# Notebook: a minibinder against a DUF3303 domain-containing protein

The target is a bacterial DUF3303 domain-containing protein.

Target sequence: MLFAWTGTWRTDLSDEAIRGALARRATWQYPDGVNVIGEWWRPGVADPAIVSVFETDSYAPILEMSLVWGDVLRIHCTPAVTVEDGLVMGAQILQKMQG

Starting binder, 93 residues: SKEELKKRFKRFLKNFLEAVKEAGDFDDSDKNFLRFQVDDDNDEGYIPFPASKEKILEFLEDFKKLAKKYDVDPDDEELKELIDEIEDLVDSS

Modelled complex:
Amino acid sequence: MLFAWTGTWRTDLSDEAIRGALARRATWQYPDGVNVIGEWWRPGVADPAIVSVFETDSYAPILEMSLVWGDVLRIHCTPAVTVEDGLVMGAQILQKMQG
Amino acid sequence: SKEELKKRFKRFLKNFLEAVKEAGDFDDSDKNFLRFQVDDDNDEGYIPFPASKEKILEFLEDFKKLAKKYDVDPDDEELKELIDEIEDLVDSS
């Protein structure tokens, strides 16, 4: 299943906490069972500062990511669809509206 | 930060227990879902989790493995009580 994941810096983080988070990311790897499509950072933006799109068939890796990063990030994660799948869904909706 | 991780494991289990209590029936259908909180804060994101006995029990086993991975004892008295209560709810329904 495809997921869209965002991280927003928590308020009132010290400079040390932010530097610690950056050092942590430099060595941290996504849990087993996660296929990362992409991860992007938004320089100068706190909300969301980080966007990640990945695939997994298990809820445990998603919990793990939240446990590892939840001290510095507010996390939002939802199921996602590709534009290709979204267009198929949209075509089905339009067909129902016509019929 | 190990003590902080233990707090977050406990808070997640408390939130998960409340979601399990709010679910009516635990079957294998795709029609009944509970809120899987991906953050320990209710204002953050969550995803639908099947309200299925099999899926809930499978996840609790994965949770124990995850706790061990981060040096949090899954047999800690408070964590075990929460896990046992979730298991009892799904077994009794």

Every structure and every binding result below is the output of a computer model; nothing here has been measured.

## Helix 1, the loop and strand 2

The first mutant carries four swaps in the binder. Leucine goes in place of Phe12, a helix 1 residue that packs on the target's Leu63. Tryptophan goes in place of Gly45, a loop residue whose backbone hydrogen-bonds with the backbone of the target's Ile75. In helix 2, tyrosine goes in place of Phe59, which packs on the target's Tyr59 and Leu63, and phenylalanine in place of Leu66, which packs on the target's Leu63, Glu64 and Leu67. Together they are predicted to weaken binding greatly, so the starting design remains the current lead. The model finds no arrangement it trusts, and new contacts cannot be read. One possible reason is the bulk of tryptophan where glycine had no side chain at all.

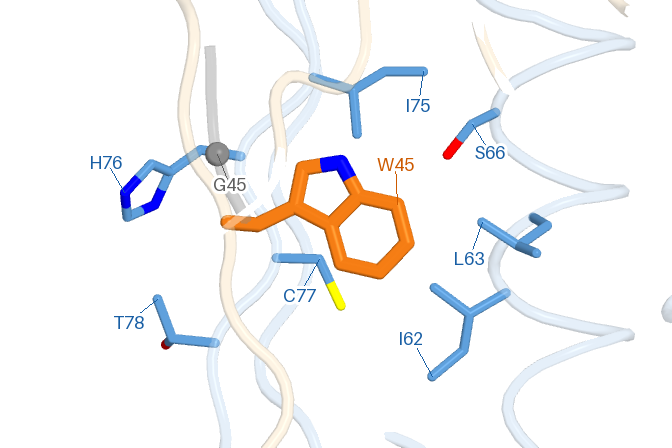
Tryptophan (orange) in place of the binder's Gly45 (gray), near target residues (blue) including Ile75, His76 and Cys77. The close-ups each come from a single predicted structure, whose polar contacts are dashed; the discussion ignores those that don't recur across predictions.

The next mutant puts tryptophan in place of Arg8, alanine in place of Ile47 and valine in place of Pro50. Arg8, on helix 1, hydrogen-bonds through its side chain to the backbone of the target's Ser66 and Leu67 and packs on Leu67 and Gly70. On strand 2, Ile47 packs on the target's Phe3, Tyr59, Cys77, Thr78 and Pro79, while Pro50 packs on Tyr59. Predicted affinity decreases sharply, and the lead is unchanged. No dependable pose emerges. Alanine is much smaller than isoleucine and may leave much of that greasy surface uncovered, though the three swaps cannot be separated.

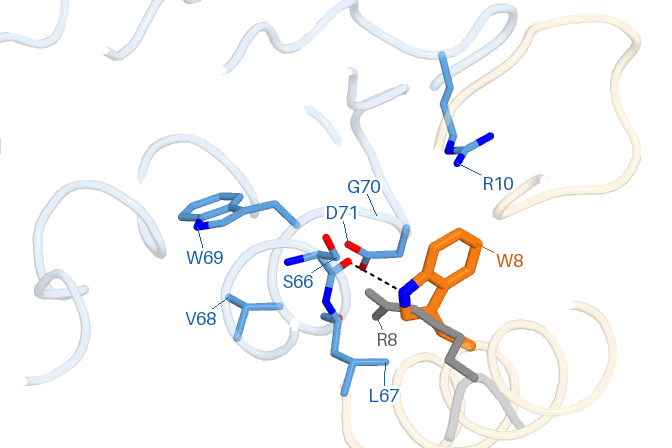
Tryptophan in place of the binder's Arg8, with the target's Ser66, Leu67, Gly70 and Asp71 among the residues drawn.

Now tyrosine stands in place of Glu44, a loop residue only grazing the target's Ile75. Methionine stands in place of Asp62, which packs on the target's Ala60, and also in place of Tyr70, which hydrogen-bonds to the target's Glu64 and packs on Glu64 and Val68. Both of those binder residues sit on helix 2. The predicted effect is strongly negative, and the current lead holds. The docked position is too uncertain to describe. Methionine cannot offer Glu64 the hydrogen bond that tyrosine did, which may be part of the loss.

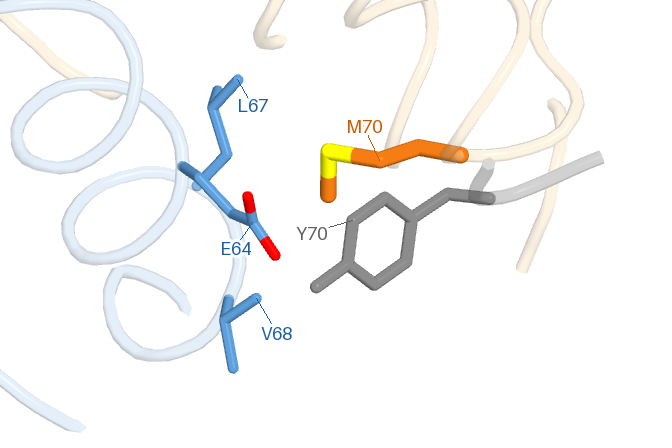
Methionine in place of the binder's Tyr70, beside the target's Glu64, Leu67 and Val68.

This mutant has isoleucine in place of Phe12, aspartate in place of Glu18 and glutamate in place of Phe49. Phe12 packs on the target's Leu63, and Phe49, on strand 2, packs on the target's Tyr59; Glu18 has no steady contact. The trio is expected to reduce affinity, by a clear but not extreme margin, and is not carried forward. The binder shifts. Ile12 now packs on the target's Leu67 instead of Leu63, and Glu49 touches nothing steadily. Binder Tyr46 gains packing on Thr78 and Pro79, and Pro48 on Met1, but Arg8 loses Gly70, Val38 loses Ile62, and Pro48 loses its backbone hydrogen bond to Tyr59. A charged glutamate is probably a poor substitute for an aromatic ring against Tyr59.

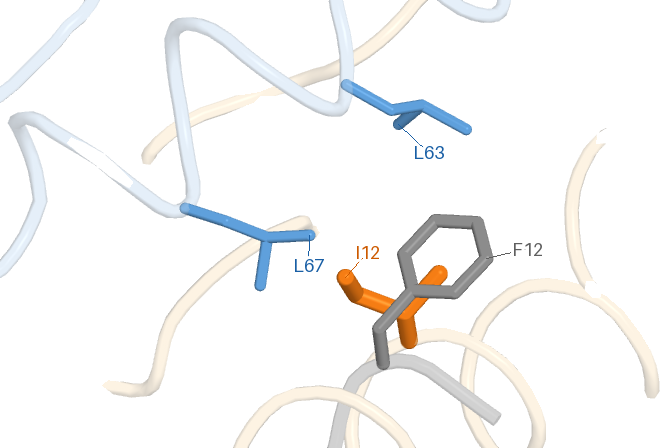
Isoleucine in place of the binder's Phe12, with the target's Leu63 and Leu67.

## The Val38 loop and the Glu64 patch

Three swaps come next: glutamine in place of Phe12, tyrosine in place of Val38 and tryptophan in place of Tyr70. The loop residue Val38 packs on the target's Ile62 and Cys77, and its backbone hydrogen-bonds to Ser66. Phe12 still faces Leu63, and Tyr70 still bonds to and packs on Glu64, with Val68 alongside. The mutant is predicted to destabilize the complex to a plain degree, leaving the lead in place. Gln12 keeps Leu63, and Tyr38 keeps only the backbone bond to Ser66. Trp70 packs on Glu64 and Val68 without the hydrogen bond. Elsewhere, binder Phe59 loses the target's Tyr59 and Lys69 loses its packing on Glu64. The lost hydrogen bond and the lost packing at Val38 both fit the result, but neither is isolated.

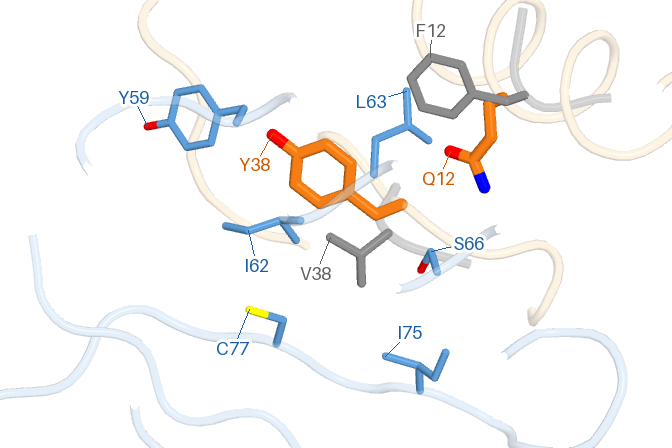
Tyrosine in place of the binder's Val38 and glutamine in place of Phe12, with target residues including Ile62, Leu63, Ser66 and Cys77.

Another mutant sets lysine in place of Arg8, glutamine in place of Val38, aspartate in place of Glu44 and arginine in place of Lys69. In the current lead, Arg8 bonds to the backbone of Ser66 and Leu67, Val38 packs on Ile62 and Cys77, Glu44 merely brushes Ile75, and the helix 2 residue Lys69 packs on and forms a salt bridge with Glu64. Predicted affinity probably decreases, though the call is not a firm one, and the lead stands. Lys8 keeps packing on Leu67 but loses the hydrogen bonds. Gln38 bonds to the backbone of the target's Leu73, the backbone of Asp44 bonds to His76, and Arg69 keeps the salt bridge. Retaining positive charge at positions 8 and 69 may explain why the change looks mild.

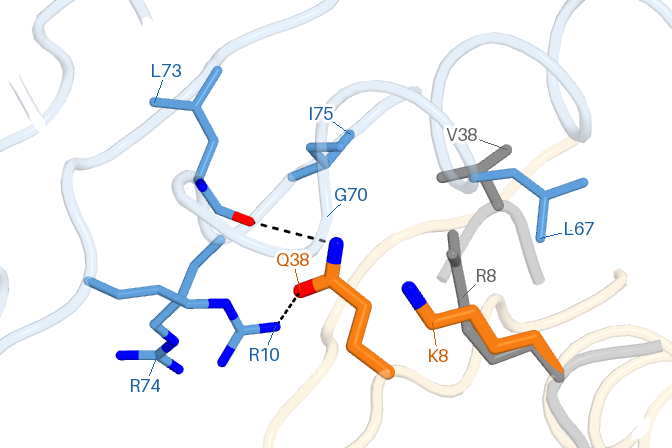
Glutamine in place of the binder's Val38 and lysine in place of Arg8, with the old binder laid onto the new pose and target residues including Leu67, Gly70 and Leu73.

The following mutant takes leucine in place of Phe12, tryptophan in place of Glu44 and aspartate in place of Phe63. Phe63 lies on helix 2 and, like Phe12, packs on the target's Leu63; Glu44 has only its faint touch on Ile75. The set is predicted to weaken binding by a wide margin, and the lead does not move. The model cannot place the binder with confidence. Aspartate brings a negative charge to a spot that faced greasy Leu63, a likely contributor.

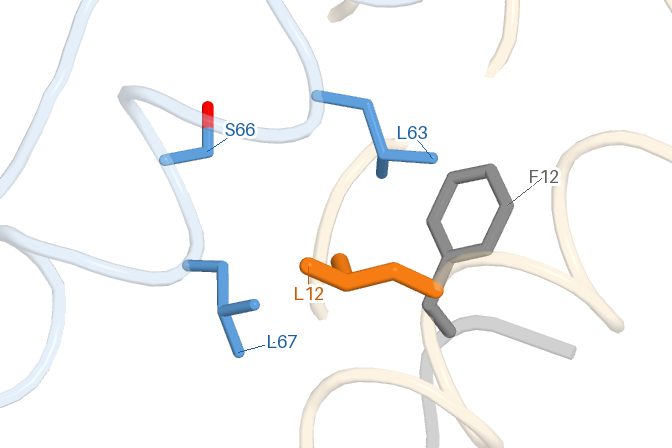
Leucine in place of the binder's Phe12, with the target's Leu63, Ser66 and Leu67.

Four swaps follow: aspartate in place of Leu5, proline in place of Gly45, glutamate in place of Asp62 and glutamate in place of Tyr70. Leu5, on helix 1, lightly touches the target's Leu67. Gly45 shares its backbone hydrogen bond with Ile75, Asp62 packs on Ala60, and Tyr70 bonds to Glu64. The predicted effect is negative and large, so the current lead continues. Again there is no reliable pose to inspect. Glu70 would set one negative charge near another, the target's Glu64, and repulsion there is a reasonable suspect.

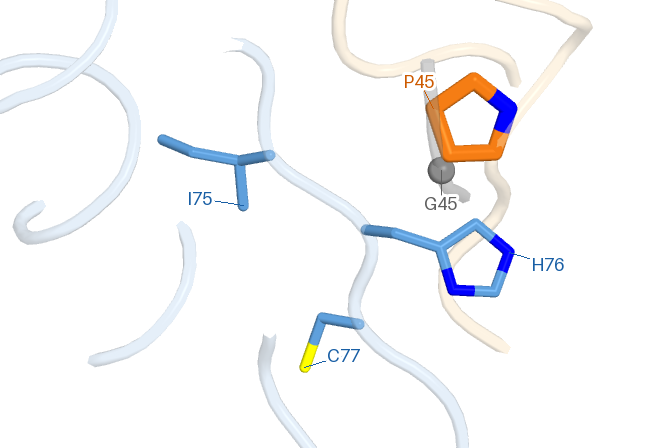
Proline in place of the binder's Gly45, near the target's Ile75, His76 and Cys77.

## Strand residues and the greasy face of helix 2

Here methionine is placed in place of Phe36, a strand 1 residue that packs on the target's Tyr59. Lysine comes in place of Glu44, and glutamine in place of Leu66, which packs on Leu63, Glu64 and Leu67. The mutant is expected to reduce affinity severely and is set aside. Its contacts stay unknown, since the modelled placement is not trustworthy. Polar glutamine is likely a weaker partner than leucine for the target's two leucines.

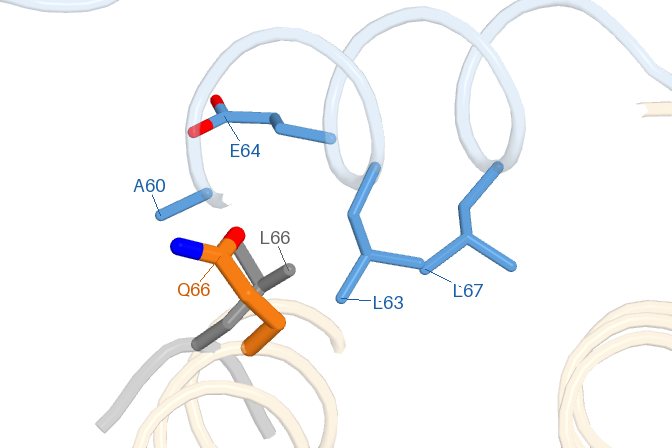
Glutamine in place of the binder's Leu66, with the target's Ala60, Leu63, Glu64 and Leu67.

A further mutant pairs threonine in place of Arg8 with glutamine in place of Val38 and alanine in place of Lys69. The old residues supply, in turn, side-chain hydrogen bonds to the backbone of Ser66 and Leu67, packing on Ile62 and Cys77, and a salt bridge with Glu64. Binding is predicted to weaken greatly; the lead is retained. The model offers no settled interface. Threonine and alanine both remove positive charge, and alanine in particular has nothing to pair with Glu64.

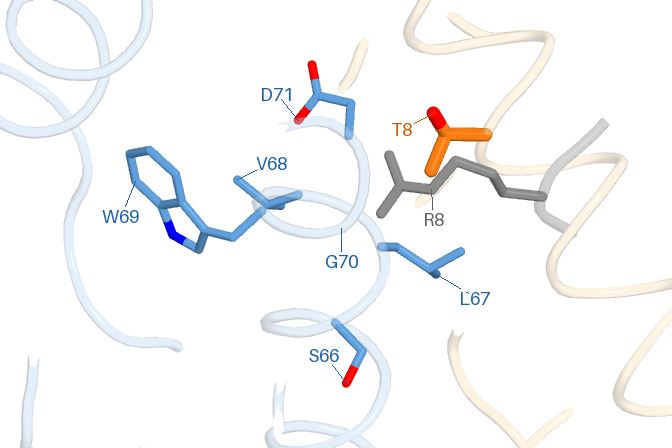
Threonine in place of the binder's Arg8, with target residues including Ser66, Leu67, Gly70 and Asp71.

In this mutant, leucine replaces three phenylalanines: it stands in place of Phe36, Phe59 and Phe63. Arginine stands in place of Tyr70. Phe36 packs on the target's Tyr59, Phe59 on Tyr59 and Leu63, Phe63 on Leu63, and Tyr70 bonds to Glu64 and packs on Glu64 and Val68. The predicted effect is plainly negative, and the lead is kept. Leu36 has no steady contact, Leu59 holds only Tyr59, and Leu63 of the binder still packs on Leu63 of the target. Arg70 just grazes Glu64 and Val68. Ile47 gains Ile62, while Pro48 loses its backbone bond to Tyr59 and Lys69 its packing on Glu64. Opposite charge alone evidently does not secure position 70 here, perhaps because the aromatic packing is gone.

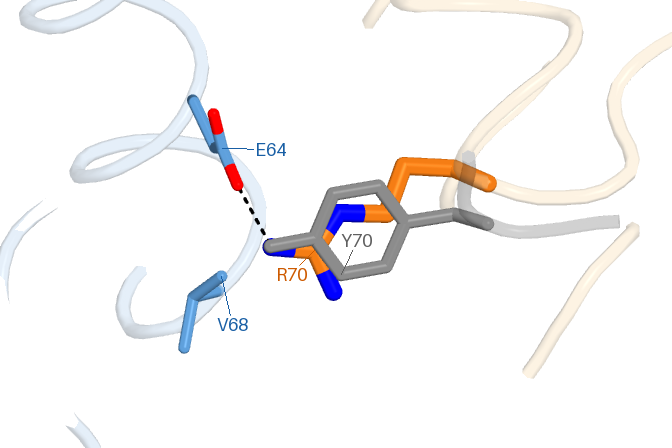
Arginine in place of the binder's Tyr70, with the target's Glu64 and Val68.

The next set is leucine in place of Phe9, valine in place of Pro48, valine in place of Phe49 and glutamate in place of Lys65. Phe9, on helix 1, packs on the target's Leu67. Pro48 packs on Pro79 and makes a backbone hydrogen bond to Tyr59, Phe49 packs on Tyr59, and Lys65, on helix 2, has no steady contact. Predicted affinity increases clearly, and this mutant becomes the current lead. The pose shifts. Leu9 keeps Leu67 and Val49 keeps Tyr59, while Val48 pairs backbone to backbone with Cys77 and packs on Thr78 and Pro79. Phe16 gains Tyr59, Phe33 gains Pro79, and Val38 trades Ile62 for Ser66; Ile47 loses Tyr59. The new backbone pairing at Val48 is a plausible source of the gain, though the four swaps arrive together.

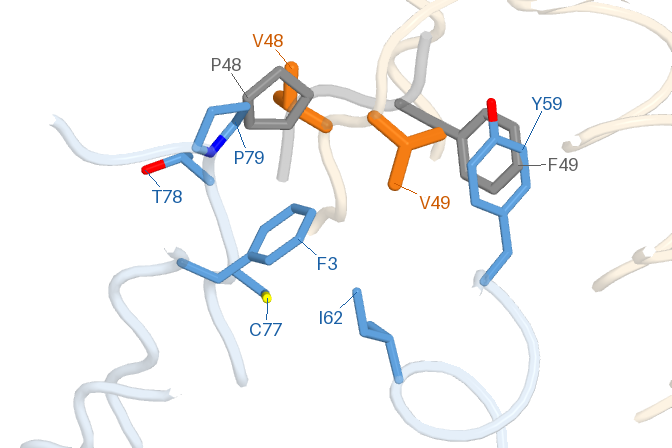
Valine in place of the binder's Pro48 and of Phe49, with the old binder laid onto the new pose and target residues including Tyr59, Cys77, Thr78 and Pro79.

## Helix 1 over Leu63 and Ser66

On the new lead, arginine goes in place of Phe12, proline in place of Asp28 and valine in place of Phe63. Both phenylalanines pack on the target's Leu63, and Asp28 is a loop residue without steady contact. The mutant is predicted to strengthen binding by a large margin and takes over as the current lead. Arg12 packs on Leu63 and Leu67 and hydrogen-bonds to Ser66, both to its side chain and to its backbone. Val63 only lightly touches Leu63, and Pro28 touches nothing steadily. Arginine's long, polar-tipped chain can do both jobs, which may account for much of the gain, but no mutant tests it alone.

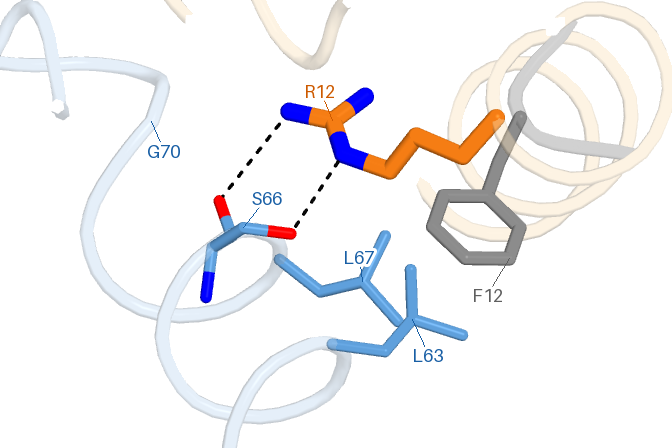
Arginine in place of the binder's Phe12, with the target's Leu63, Ser66, Leu67 and Gly70.

Tyrosine in place of Arg8, valine in place of Ala51 and leucine in place of Asp62 make up the next mutant. In this lead Arg8 packs on the target's Asp71, the loop residue Ala51 slightly touches Tyr59, and Asp62 packs on Ala60. The combination is predicted to destabilize the complex strongly, and the lead remains. The model reaches no firm pose. Tyrosine lacks the positive charge that suited Asp71, one possible reason among three swaps.

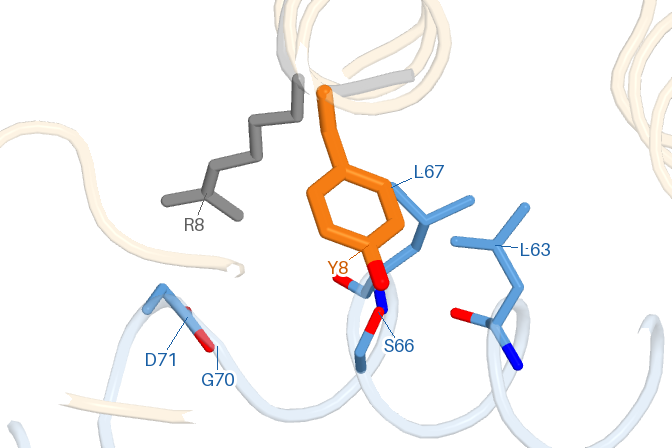
Tyrosine in place of the binder's Arg8, laid onto the earlier design's pose, with target residues including Leu67, Gly70 and Asp71.

Next come histidine in place of Leu5, alanine in place of Lys55 and alanine in place of Phe59. Leu5 lightly touches Leu67. Lys55, on helix 2, hydrogen-bonds through its side chain to the backbone of the target's Asp57 and packs on Tyr59, and Phe59 packs on Tyr59, Ala60 and Leu63. Predicted affinity falls steeply, so nothing is carried forward. His5 and Ala59 have no steady contacts, while Ala55 keeps only Tyr59. Phe16 gains Leu63, but Arg12 loses Leu63 and its bond to the Ser66 side chain. Alanine is probably too small to fill the place of Phe59.

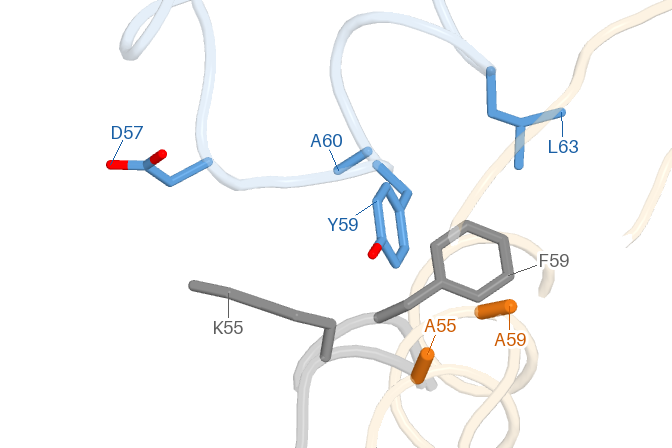
Alanine in place of the binder's Phe59 and of Lys55, with the target's Asp57, Tyr59, Ala60 and Leu63.

Four swaps make the following mutant: tyrosine in place of Arg12, alanine in place of Phe33, histidine in place of Phe36 and isoleucine in place of Val49. Arg12 packs on Leu63 and Leu67 and bonds to Ser66. Phe33 packs on Pro79, Phe36 now only brushes Leu63, and Val49 packs on Tyr59. The set is predicted to weaken binding drastically, and the lead is unaltered. Tyr12 keeps Leu63 alone, Ala33 and Ile49 are reduced to faint touches, and His36 has no steady contact. Leu5 gains Leu67 and Arg8 gains Gly70, but Val38 loses Ser66. Losing arginine's bonds to Ser66 is a likely part of the damage, alongside the thinner packing on the strands.

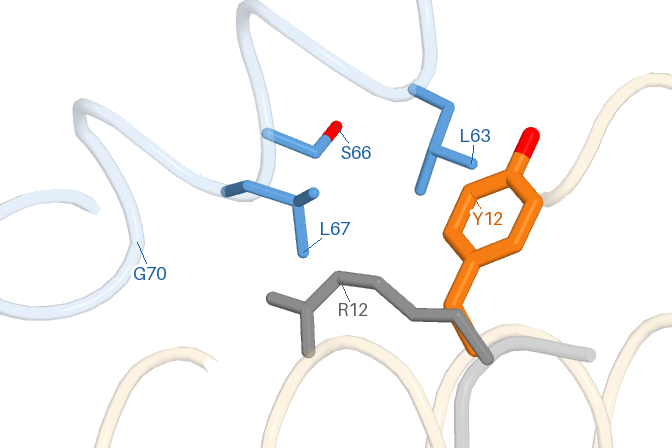
Tyrosine in place of the binder's Arg12, with the target's Leu63, Ser66, Leu67 and Gly70.

## Strand 2 and the charged loop

This mutant has glutamine in place of Val48, alanine in place of Lys55, valine in place of Leu66 and glutamate in place of Asp91. Val48 pairs with the backbone of Cys77 and packs on Thr78 and Pro79, Lys55 bonds to the backbone of Asp57 and packs on Tyr59, Leu66 packs on Leu63 and Glu64, and Asp91, on helix 3, touches nothing steadily. The predicted effect is heavily negative; the lead stays. Gln48 keeps the Cys77 pairing and Thr78, adds a backbone bond to Tyr59, and loses Pro79. Ala55 loses all steady contact, and Val66 swaps Glu64 for Ala60. Binder Tyr46 gains Thr78. The missing lysine contacts may matter, but the changes look modest for so large a drop.

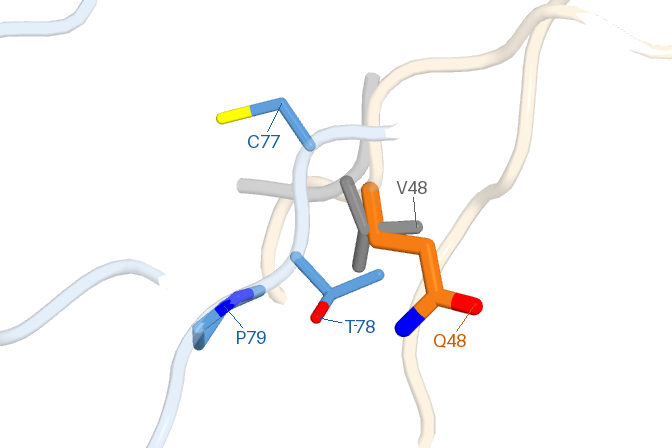
Glutamine in place of the binder's Val48, with the target's Cys77, Thr78 and Pro79.

Proline in place of Glu44, glutamate in place of Ser52 and proline in place of Glu77 come together next. Glu44 now packs on and forms a salt bridge with the target's Arg74, and its backbone bonds to His76. Ser52, in a loop, barely reaches Tyr59, and Glu77, on helix 3, has no steady contact. Predicted affinity is essentially unchanged, and the current lead is kept. Pro44 loses Arg74 but retains the backbone bond to His76, and Glu52 is as marginal as serine was. Asp39 adds packing on Arg10, and the backbone of Asp43 bonds to Arg74. These gains may offset the lost salt bridge.

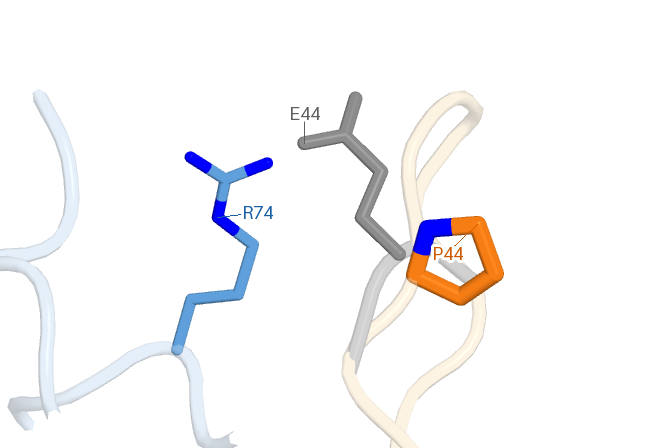
Proline in place of the binder's Glu44, with the target's Arg74.

Methionine in place of Asp39, glutamine in place of Glu58 and methionine in place of Phe59 form another mutant. Asp39, in the loop, forms a salt bridge with the target's Arg10. Glu58, on helix 2, just touches Ser58, and Phe59 packs on Tyr59, Ala60 and Leu63. The trio is expected to reduce affinity greatly, and the lead is not replaced. Met39 packs on Arg10, Gly70 and Arg74 but cannot form a salt bridge. Gln58 makes only faint touches, and Met59 keeps just Tyr59. Asp62 gains a hydrogen bond to Ser58, while Tyr70 loses Val68. An uncharged chain opposite Arg10 is a probable cost, as is the reduced packing at position 59.

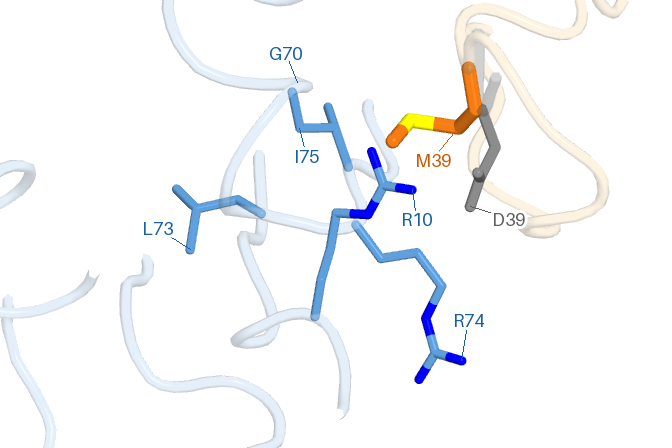
Methionine in place of the binder's Asp39, with target residues including Arg10, Gly70 and Arg74.

## What this target wants from a binder

The best design by prediction is the mutant that brought in Arg12, Pro28 and Val63 on top of Leu9, Val48, Val49 and Glu65. It is predicted to bind far more strongly than the starting design.

Final binder sequence: SKEELKKRLKRRLKNFLEAVKEAGDFDPSDKNFLRFQVDDDNDEGYIVVPASKEKILEFLEDVKELAKKYDVDPDDEELKELIDEIEDLVDSS

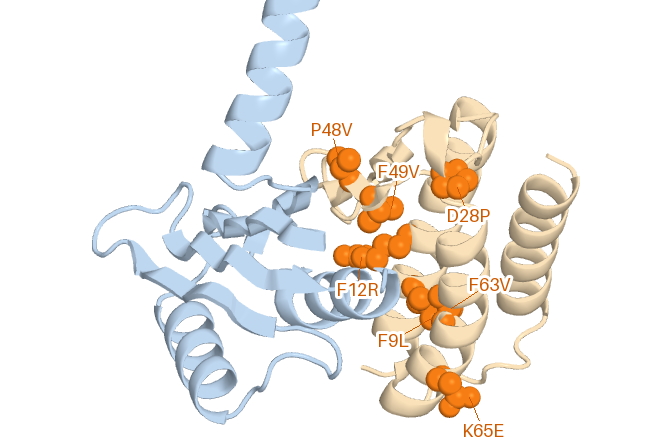
The whole final complex, with the target in pale blue, the binder in pale orange and the side chains that differ from the start as orange spheres.

The predictions favor a binder that covers the target's greasy patch while answering its charges. On helix 2, position 59 wants a large aromatic side chain against the target's Tyr59, Ala60 and Leu63: every mutant with tyrosine, leucine, alanine or methionine there fares worse, though always with other swaps. Leucine is likewise favored at position 66, where phenylalanine, glutamine and valine all appear in losing sets. Tyrosine suits position 70, combining packing with a hydrogen bond to Glu64, and a positive side chain suits its neighbor at 69. Lysine at 55 also seems worth keeping for its reach to Asp57.

On helix 1, arginine at position 12 can pack on Leu63 and Leu67 and still bond to Ser66; none of the other residues modelled there shows those bonds. Position 8 appears to prefer a positive charge, with lysine the mildest replacement for arginine.

On strand 2, valine at 48 and 49 accompanies a gain, with the backbone of Val48 pairing to Cys77 and its side chain meeting Thr78 and Pro79. Glutamate at 49 loses contact with Tyr59. In the loop, an acid at 39 answers Arg10, while position 44 looks tolerant of proline when its backbone bond to His76 survives.

What to avoid, on these predictions, is a negative charge near Glu64, small or polar side chains where the leucines need cover, and replacements for Gly45, since both mutants that changed it fared far worse. Because nearly every lesson comes from swaps made together, each is best read as a lead for single-swap tests.